The target was a DUF7673 domain-containing protein from Pseudomonadota, or possibly one domain of it.

Target sequence: MATRAREREQRLQRLPEIRLEGEAALRRLLPIAQRDTGQSGVIARFLLNMYNGDRFPFDLTDLRRLDYDVFDDCMAVLKMDFQPEKEVHRYFQNGGAIWEQLAQDWNFKDFGNQGWR

Starting antibody Fv, numbered sequentially along each chain: VH: DVQLQESGPSLVKPSQTLSLTCSVTGDSITSRAWSWIRKFPGNRLEYMGYVNSSGLTYYNPSLKSRISITRDTSKNQYYLDLNSVTTEDTATYYCANGGLDYWGQGTLVTVSA VL: DIVLTQSPATLSVTPGNSVSLSCRASQSVSDFLHWYQQKSHESPRLLIKAATTLMSGIPSRFSGSGSGTDFTLSINSVETEDFGMYFCQQDFKDPLTFGGGTKLEIK

Structure prediction before any mutation:
């Protein structure tokens, strides 16, 4: 009882820091996803998955292919999104348009447009 | 089937701007990134930069502010401008898609007085 | 910049024999290492993507291995059409870089 209550309080106290670090990581990742490196493709798919997982599935083993600092930034974004205040694209002005352009730039298969059955 | 073809002058004088055109067929120039690469005498390849489908550019820092990559979507073409050339810029210039799996034929550009 | 060092610079081989070409990166590039062939008067052709993935239309005698810093392109039973230059290329980080090449020539 006391141990669980203390752990929950510690998590709540760290939440502002988690959100600050997650937003900073997100702001580092997006420009990289807009480049044309192999890591850019992995990051772009990761960010699109966070935006809409039904449309853009992500293979978690692709995270093994990232540099250490990029992997850590992905983890910071996931940690923030565990208890979200808003969706990842909402941290950017015109974020919806930015993410849809990212999807078009990489031409990933979009599973949201599967026909009606 | 994507096809790329370089065009432009084969001879440029030092201090001038080297300007090349890449004509793309079989795909829209706005659907992917497009790159410039050059091959020096002695078989050294250098990645120069790209323009992505949204029009954002990346330039190799080795070229600094000398390089500009632009496009004309109505002509389905993209361009290389390299300013203030020297004889060290003599190379075969290639256009390619961003994944570097479709390449043009290459065009030799000689920089000579 | 990530430096890719290819060895040997020149490799002389009799058709029918097998060869291995080396590419070493100055720092890890994960599996973002690609192999190209360039014959005289031709543009580069992508053979192997992501260290090990053989591109469509490339003969199965070509194979790639390695990850991190050490990579190998292998050609089983070299044919006369295989002679030319071979380049490795990394796209792990900007700027994208190429190795200095290995020339495969007839012995």
């Amino acid at each position: 009882m006391a141990t669980r209550a203390r752990e929950r309080e510690q998590r709540l106290q760290r939440l502002p820091e988690i959100r600050l670090e997650g937003e900073a990581a997100l702001r580092r990742l997006l420009p990289i996803a807009q480049r044309d490196t192999g890591q850019s493709g992995v990051i772009a798919r990761f960010l699109l998955n966070m935006y809409n997982g039904d449309r853009f599935p992500f293979d978690l083993t692709d995270l093994r292919r990232l540099d250490y600092d990029v992997f850590d930034d992905c983890m910071a974004v996931l940690k923030m999104d565990f208890q979200p205040e808003k969706e990842v694209h909402r941290y950017f002005q015109n974020g919806g348009a930015i993410w849809e352009q990212l999807a078009q730039d990489w031409n990933f298969k979009d599973f949201g447009n599967q026909g009606w059955r | 089937d994507v096809q790329l073809q370089e065009s432009g002058p084969s001879l440029v004088k030092p201090s001038q701007t080297l300007s090349l055109t890449c004509s793309v067929t079989g795909d829209s120039i706005t659907s992917r990134a497009w790159s410039w690469i050059r091959k020096f005498p002695g078989n050294r390849l250098e990645y120069m930069g790209y323009v992505n489908s949204s029009g954002l550019t990346y330039y190799n820092p080795s070229l600094k502010s000398r390089i500009s990559i632009t496009r004309d979507t109505s002509k389905n073409q993209y361009y290389l401008d390299l300013n203030s050339v020297t004889t060290e810029d003599t190379a075969t210039y290639y256009c390619a898609n961003g994944g570097l799996d479709y390449w043009g034929q290459g065009t030799l550009v000689t920089v000579s007085a | 910049d990530i430096v890719l060092t290819q060895s040997p610079a020149t490799l002389s081989v009799t058709p029918g024999n097998s060869v291995s070409l080396s590419c070493r990166a100055s720092q890890s590039v994960s599996d973002f290492l690609h192999w190209y062939q360039q014959k005289s008067h031709e543009s580069p052709r992508l053979l192997i993507k992501a260290a090990t993935t053989l591109m469509s239309g490339i003969p199965s005698r070509f194979s790639g291995s390695g990850s991190g810093t050490d990579f190998t392109l292998s050609i089983n039973s070299v044919e006369t059409e295989d002679f030319g230059m071979y380049f490795c290329q990394q796209d792990f980080k900007d700027p994208l870089t190429f190795g200095g090449g290995t020339k495969l020539e007839i012995k």

All structures and changes in binding described here were computed, not measured.

## Variant 1

In CDR-H1, VH serine 31 was mutated to histidine and VH arginine 32 to glycine. Ser31 had only grazed the target's Gln104 and Asp105, and Arg32 had no consistent contact.

The binder bearing both mutations was predicted to outperform the starting design and became the baseline. VH His31 rested against Gln104, VH Gly32 hydrogen-bonded to Asp105 backbone to backbone, and VH Ser53 gained a bond to target Gln101. A closer fit to this helix probably helped.

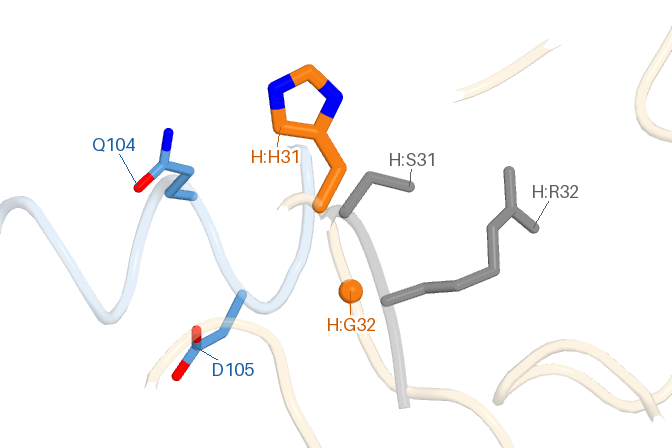
VH serine 31 to histidine and arginine 32 to glycine, with old side chains gray, new ones orange, and target Gln104 and Asp105 blue. These views use one predicted model apiece and draw its polar contacts as dashes; the text follows the consensus of the predictions, so the two can differ.

## Variant 2

VL alanine 50, at the edge of target Arg65, became aspartate. VL phenylalanine 92, which lay against target Gln39 and Asp67, became glutamate.

The predicted call was much worse. VL Asp50 formed a salt bridge with Arg65, but VL Glu92 gave up the ring's contacts and brought a negative charge near Asp67. Repulsion and lost packing probably outweighed the new bridge.

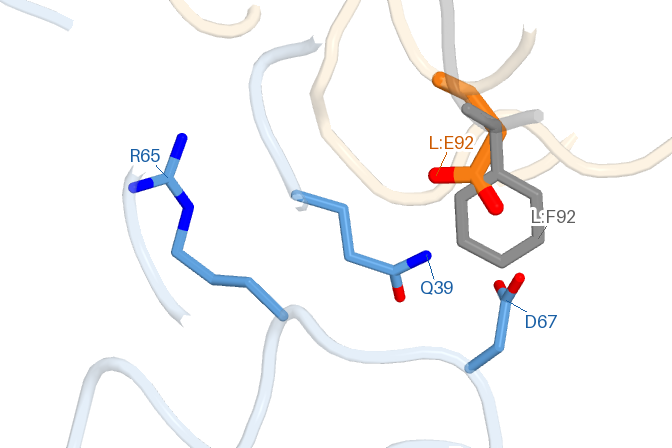
VL phenylalanine 92 to glutamate, with target Gln39, Arg65 and Asp67.

## Variant 3

VH glycine 98, which brushed target Asp36, became alanine. VL aspartate 91, hydrogen-bonded to the backbone of target Gly38, became asparagine.

These mutations left predicted binding about the same. VH Ala98 remained peripheral, and VL Asn91 kept the main-chain bond to Gly38 while losing the side-chain one. The charge at VL 91 thus appeared dispensable.

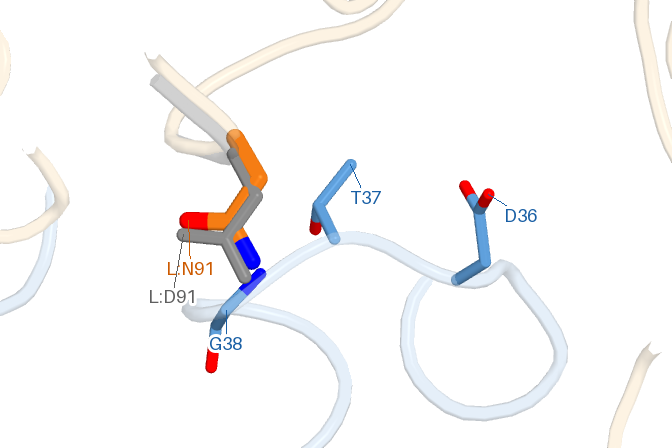
VL aspartate 91 to asparagine, with target Asp36, Thr37 and Gly38.

## Variant 4

VH serine 35 became alanine and VL leucine 96 arginine; both had sat marginally against target Asp36. VL aspartate 31, salt-bridged to target Arg65, became phenylalanine. VL phenylalanine 32, which covered target Gly38, Gln39 and Arg65, became methionine.

This binder was predicted to fall far below the baseline, and its complex could not be modelled reliably. Removing both a charge partner and a ring from Arg65 was a plausible cause, though untested on its own.

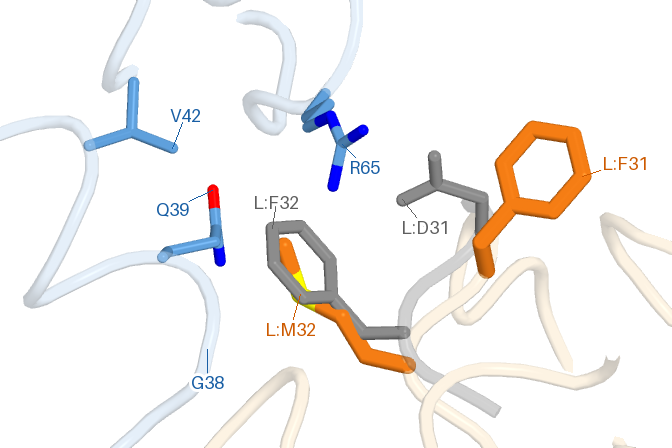
VL phenylalanine 32 to methionine and aspartate 31 to phenylalanine, with target Gly38, Gln39, Val42 and Arg65.

## Variant 5

VH glycine 98, beside target Asp36, again became alanine, now with VL aspartate 31, the partner of target Arg65, changed to glutamate.

The prediction was much worse. VL Glu31 kept the salt bridge but no longer nestled against Arg65, and VH His31 and Gly32 lost their target contacts. Since variant 3 had tolerated the alanine, suspicion fell on glutamate, whose extra methylene may have upset the spacing.

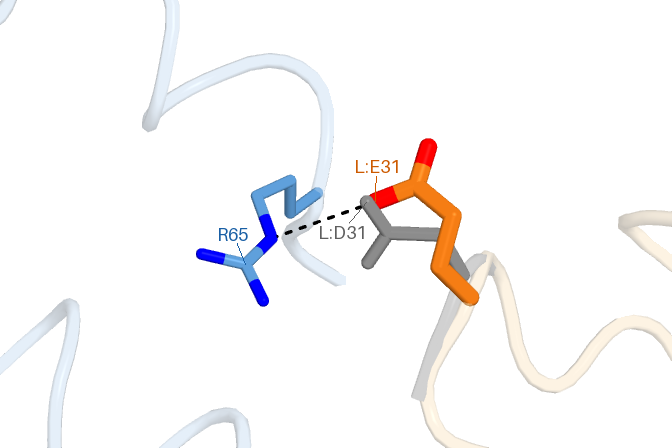
VL aspartate 31 to glutamate, with target Arg65.

## Variant 6

VH glycine 98, near target Asp36, became tyrosine. VL serine 30, which hydrogen-bonded to the backbone of target Arg65, became alanine.

Together they weakened predicted binding. VH Tyr98 reached target Asp36 and Trp106 and bonded to the Thr37 backbone, while VL Ala30, lacking a hydroxyl, lost its bond. That loss or crowding by the ring could have been responsible.

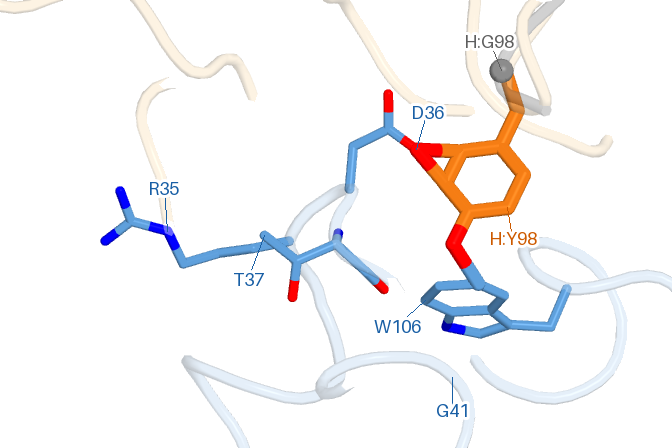
VH glycine 98 to tyrosine, with target Asp36, Thr37 and Trp106.

## Variant 7

VH serine 53, hydrogen-bonded to target Gln101 and Asp105, became asparagine. VL leucine 96, which skimmed target Asp36 and Thr37, became tyrosine.

The double mutant was predicted to underperform the baseline. VL Tyr96 bonded to the Asp36 backbone, but VH Asn53 traded serine's bonds for one to the target's Gln104 backbone, and VH His31 and Gly32 disengaged. The longer amide may have pushed these loops off the helix.

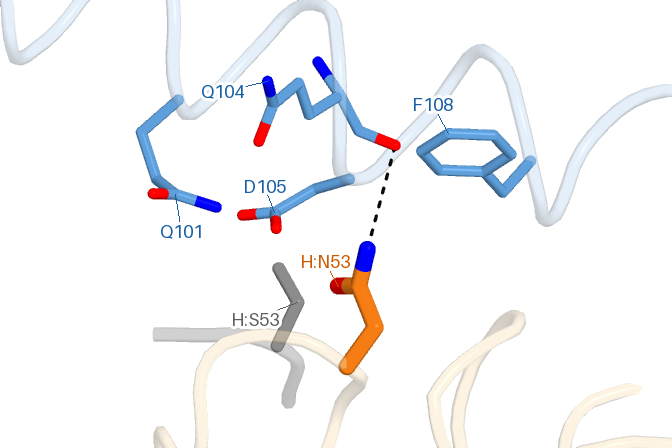
VH serine 53 to asparagine, with target Gln101, Gln104 and Asp105.

## Variant 8

In CDR-L3, VL aspartate 91, bonded to target Gly38, became asparagine, and VL aspartate 94, lying against target Arg35, became arginine.

The computed verdict was much worse. VL Arg94 bridged to target Asp36 but put a positive charge beside Arg35, and VH Tyr50 lost contact with Arg35 and its bond to Asp36. With the asparagine tolerated in variant 3, the charge reversal was the likelier cause.

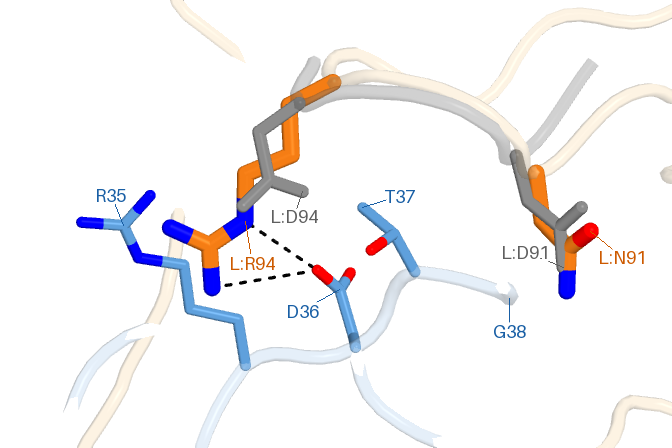
VL aspartate 91 to asparagine and aspartate 94 to arginine, with target Arg35, Asp36 and Gly38.

## Variant 9

VH asparagine 52, in light contact with target Gln34 and Asp105, became glycine. VL aspartate 91, bonded to target Gly38, became histidine.

The pair made the binder bind worse in the model. VL His91 kept the main-chain bond and reached target Asp36 and Thr37, but VH Gly52 touched nothing consistently, and nearby VH bonds to Gln101 and Asp105 were lost. Glycine may have loosened CDR-H2.

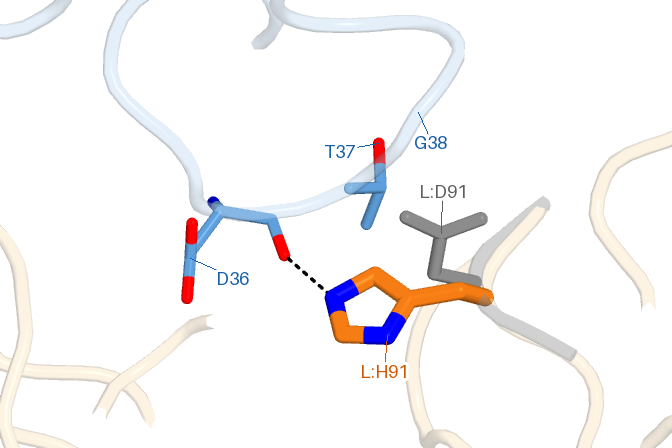
VL aspartate 91 to histidine, with target Asp36, Thr37 and Gly38.

## Variant 10

VH tyrosine 50, which lay across target Arg35 and Asp36 and bonded to the latter's backbone, became asparagine. VL aspartate 31, paired with target Arg65, became serine.

This binder was expected to underperform the baseline. VH Asn50 hydrogen-bonded to Arg35 without replacing the ring's broad surface, and neutral VL Ser31 could form no salt bridge. Either loss could have explained the decline.

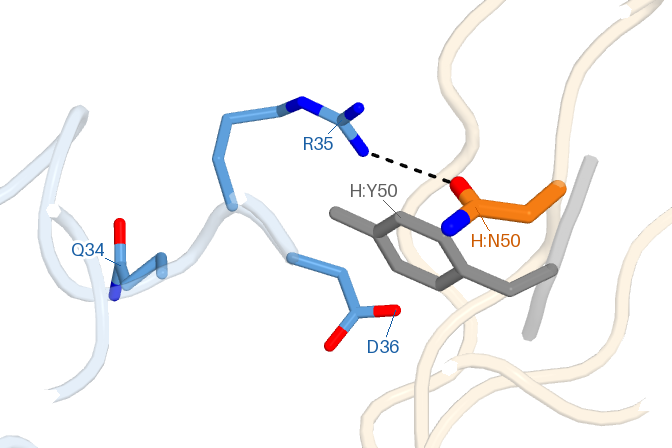
VH tyrosine 50 to asparagine, with target Gln34, Arg35 and Asp36.

## Variant 11

VH glycine 98, near target Asp36, became aspartate. VL phenylalanine 92, against target Gln39 and Asp67, became tyrosine.

The predicted call was far worse. VH Asp98 bridged to target Arg35, and VL Tyr92 bonded to the backbone of target Leu66 and Asp67. However, the binder shifted, and the VH Gly32 bond to Asp105 broke. The new bonds may have come at the expense of the overall fit.

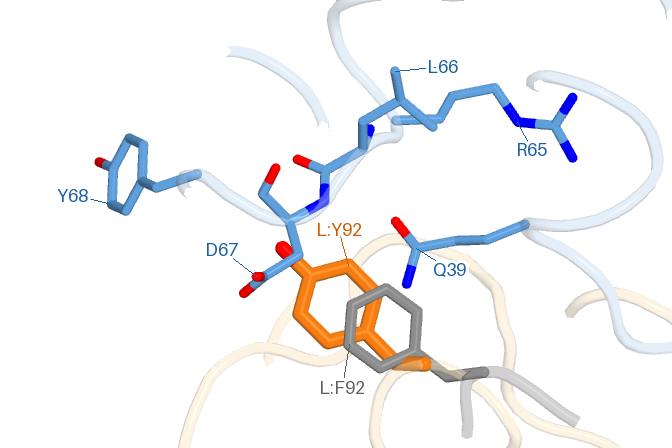
VL phenylalanine 92 to tyrosine, with target Gln39, Leu66 and Asp67.

## Variant 12

VH glycine 32, whose backbone bonded to target Asp105, was returned to arginine. VH serine 53, bonded to target Gln101 and Asp105, became alanine.

Predicted binding was essentially unchanged. VH Arg32 kept the backbone bond, which therefore did not require glycine, and added a salt bridge to target Asp36 and contact with Trp106. These gains may have offset the bonds lost with the serine hydroxyl.

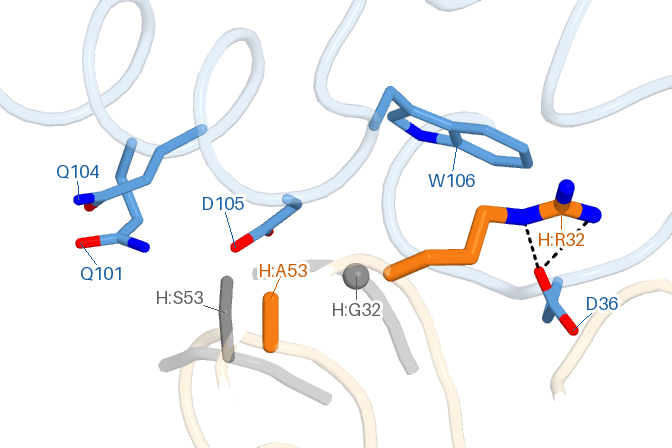
VH glycine 32 to arginine and serine 53 to alanine, with target Asp36, Gln101, Asp105 and Trp106.

## Variant 13

VH tyrosine 50, spanning target Arg35 and Asp36, became phenylalanine. VL alanine 50, on the fringe of target Arg65, became proline.

The binder bearing both was predicted to outperform the baseline and replaced it. VH Phe50 kept the ring contacts without the hydroxyl's bond, while framework VH Tyr47 now bonded to Asp36 and VH His31 reached target Asn107. VL Pro50 stayed peripheral. Removing the hydroxyl may have let Asp36 settle better, although proline could also have helped by stiffening CDR-L2.

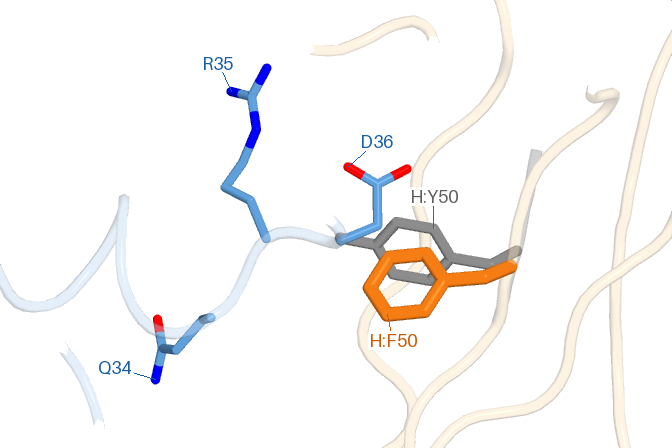
VH tyrosine 50 to phenylalanine, with target Gln34, Arg35 and Asp36.

## Variant 14

VL serine 30, bonded to the target's Arg65 backbone, became asparagine. VL leucine 96, loosely adjoining target Asp36 and Thr37, became phenylalanine.

The prediction was worse. VL Asn30 preserved the bond and VL Phe96 pressed against Asp36 and Thr37, but VH Tyr47 and Tyr58 lost their packing with Asp36. The larger ring may have competed with them for room.

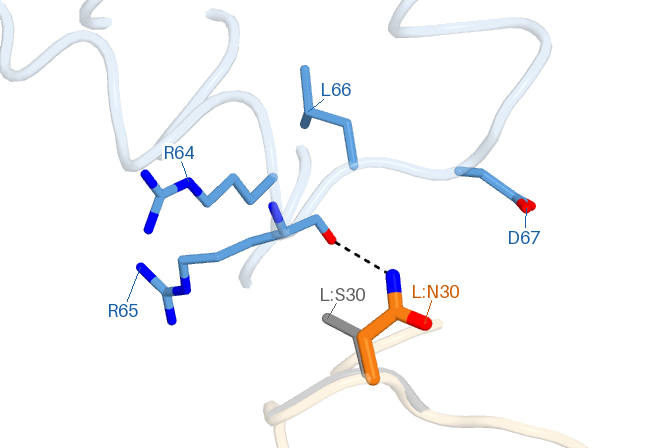
VL serine 30 to asparagine, with target Arg64, Arg65 and Leu66.

## Variant 15

VH serine 54, contacting target Gln101 and Asp105, became asparagine, and VH leucine 56, against target Gln34, became isoleucine. VL phenylalanine 32, over target Gly38, Gln39 and Arg65, became leucine, and VL leucine 96, near target Asp36, became tyrosine.

These mutations made predicted binding far worse, leaving no trustworthy structure to interpret. As in variant 4, the ring at VL 32 was gone, but the other mutations prevented firm attribution.

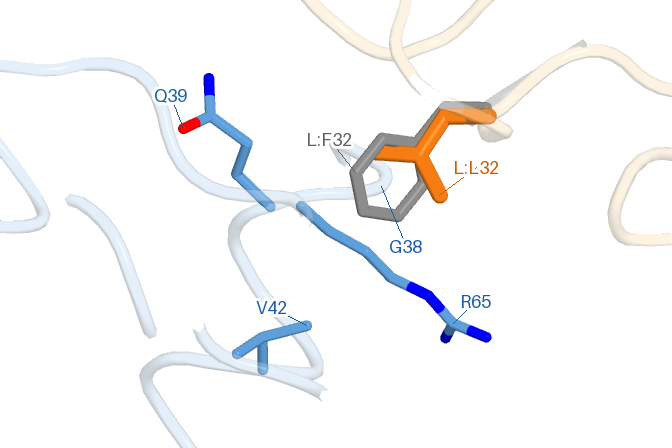
VL phenylalanine 32 to leucine, with target Gly38, Gln39, Val42 and Arg65.

## Variant 16

VH phenylalanine 50, against target Arg35 and Asp36, became glycine. VL phenylalanine 32, against target Gly38, Gln39 and Arg65, became isoleucine.

This binder was predicted to perform far below the baseline. VH Gly50 made no lasting contact, VL Ile32 reached only Gly38, and the binder moved on the target. Flat rings suit the long side chains of arginine and glutamine, and losing both probably unseated the complex.

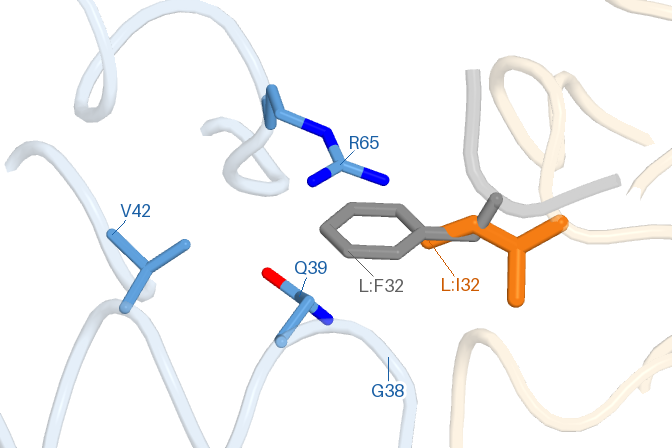
VL phenylalanine 32 to isoleucine, with target Gly38, Gln39 and Arg65.

## Variant 17

In CDR-H2, VH serine 54, which touched target Gln101 and bonded through its backbone to Asp105, became glutamate. VH leucine 56, against target Gln34, became tyrosine.

The computed verdict was much worse. VH Tyr56 still met Gln34, but VH Glu54 lost the bond and placed its carboxylate near Asp105. Repulsion was the likely explanation.

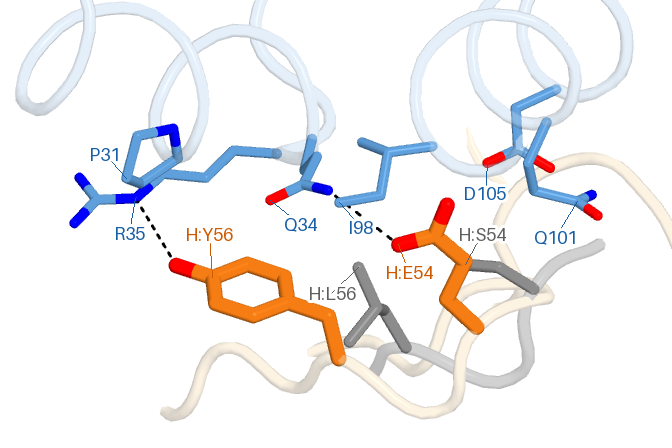
VH serine 54 to glutamate and leucine 56 to tyrosine, with target Gln34, Gln101 and Asp105.

## Variant 18

VH alanine 33, which grazed target Asp105, became glycine, and VH leucine 100, without a regular contact, became histidine. VL serine 30, bonded to target Arg65, again became asparagine, and VL leucine 96, near target Asp36 and Thr37, phenylalanine.

The combination improved predicted binding and was kept. The VL residues made the same contacts as in variant 14, so the different outcome traced to the VH pair. VH Gly33 and His100 scarcely met the target, but VH Thr30 and Gly32 gained backbone bonds to target Gln101 and Asp105. The pair may have acted indirectly, by repositioning the loops.

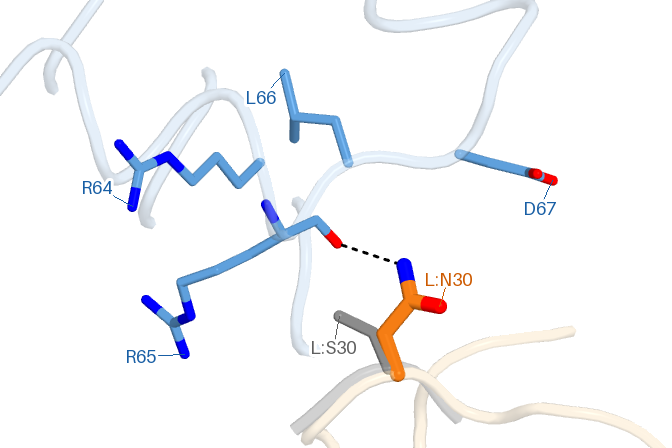
VL serine 30 to asparagine, with target Arg65, Leu66 and Asp67.

## What the predictions favored

The best design combined variants 1, 13 and 18. Its interface was modelled with confidence, and it was predicted to bind far better than the starting antibody.

Final sequence: VH: DVQLQESGPSLVKPSQTLSLTCSVTGDSITHGGWSWIRKFPGNRLEYMGFVNSSGLTYYNPSLKSRISITRDTSKNQYYLDLNSVTTEDTATYYCANGGHDYWGQGTLVTVSA VL: DIVLTQSPATLSVTPGNSVSLSCRASQSVNDFLHWYQQKSHESPRLLIKPATTLMSGIPSRFSGSGSGTDFTLSINSVETEDFGMYFCQQDFKDPFTFGGGTKLEIK

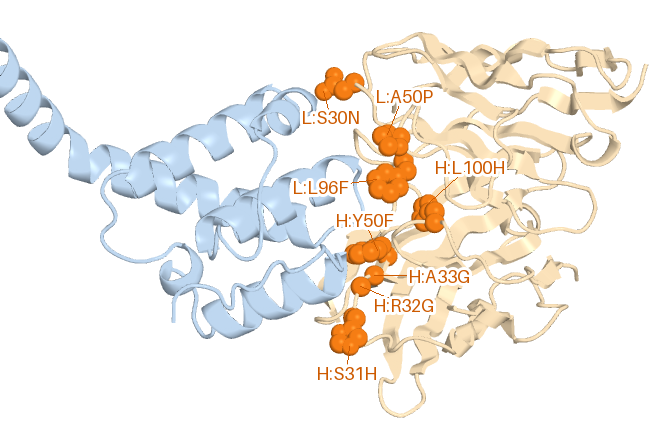
The final complex, with the target pale blue, the binder pale orange and mutated side chains as orange spheres.

Around the target's Gly38, Gln39, Arg65 and Asp67, the predictions favored phenylalanines at VL 32 and 92, a short acid at VL 31 and a hydrogen-bonding side chain at VL 30. VL Lys93 paired with Asp67, and VL 91 held Gly38 through the backbone.

The target's Arg35–Thr37 loop was best served by a ring at VH 50, VH Tyr47 beside Asp36, and VL Asp94 opposite Arg35. VL Phe96 was favored only in company with VH Gly33 and His100. The helix carrying target Gln101, Gln104 and Asp105 suited VH His31, backbone bonds from CDR-H1 and small, neutral residues at VH 53 and 54.

The predictions argued against acids near target Asp67 or Asp105, a base near Arg35, a longer acid at VL 31, bulk or charge at VH 98, and loss of the rings at VH 50 and VL 32. Because mutations were tested in combination, these preferences remained inferences, but a new bond repeatedly failed to pay when existing contacts were lost.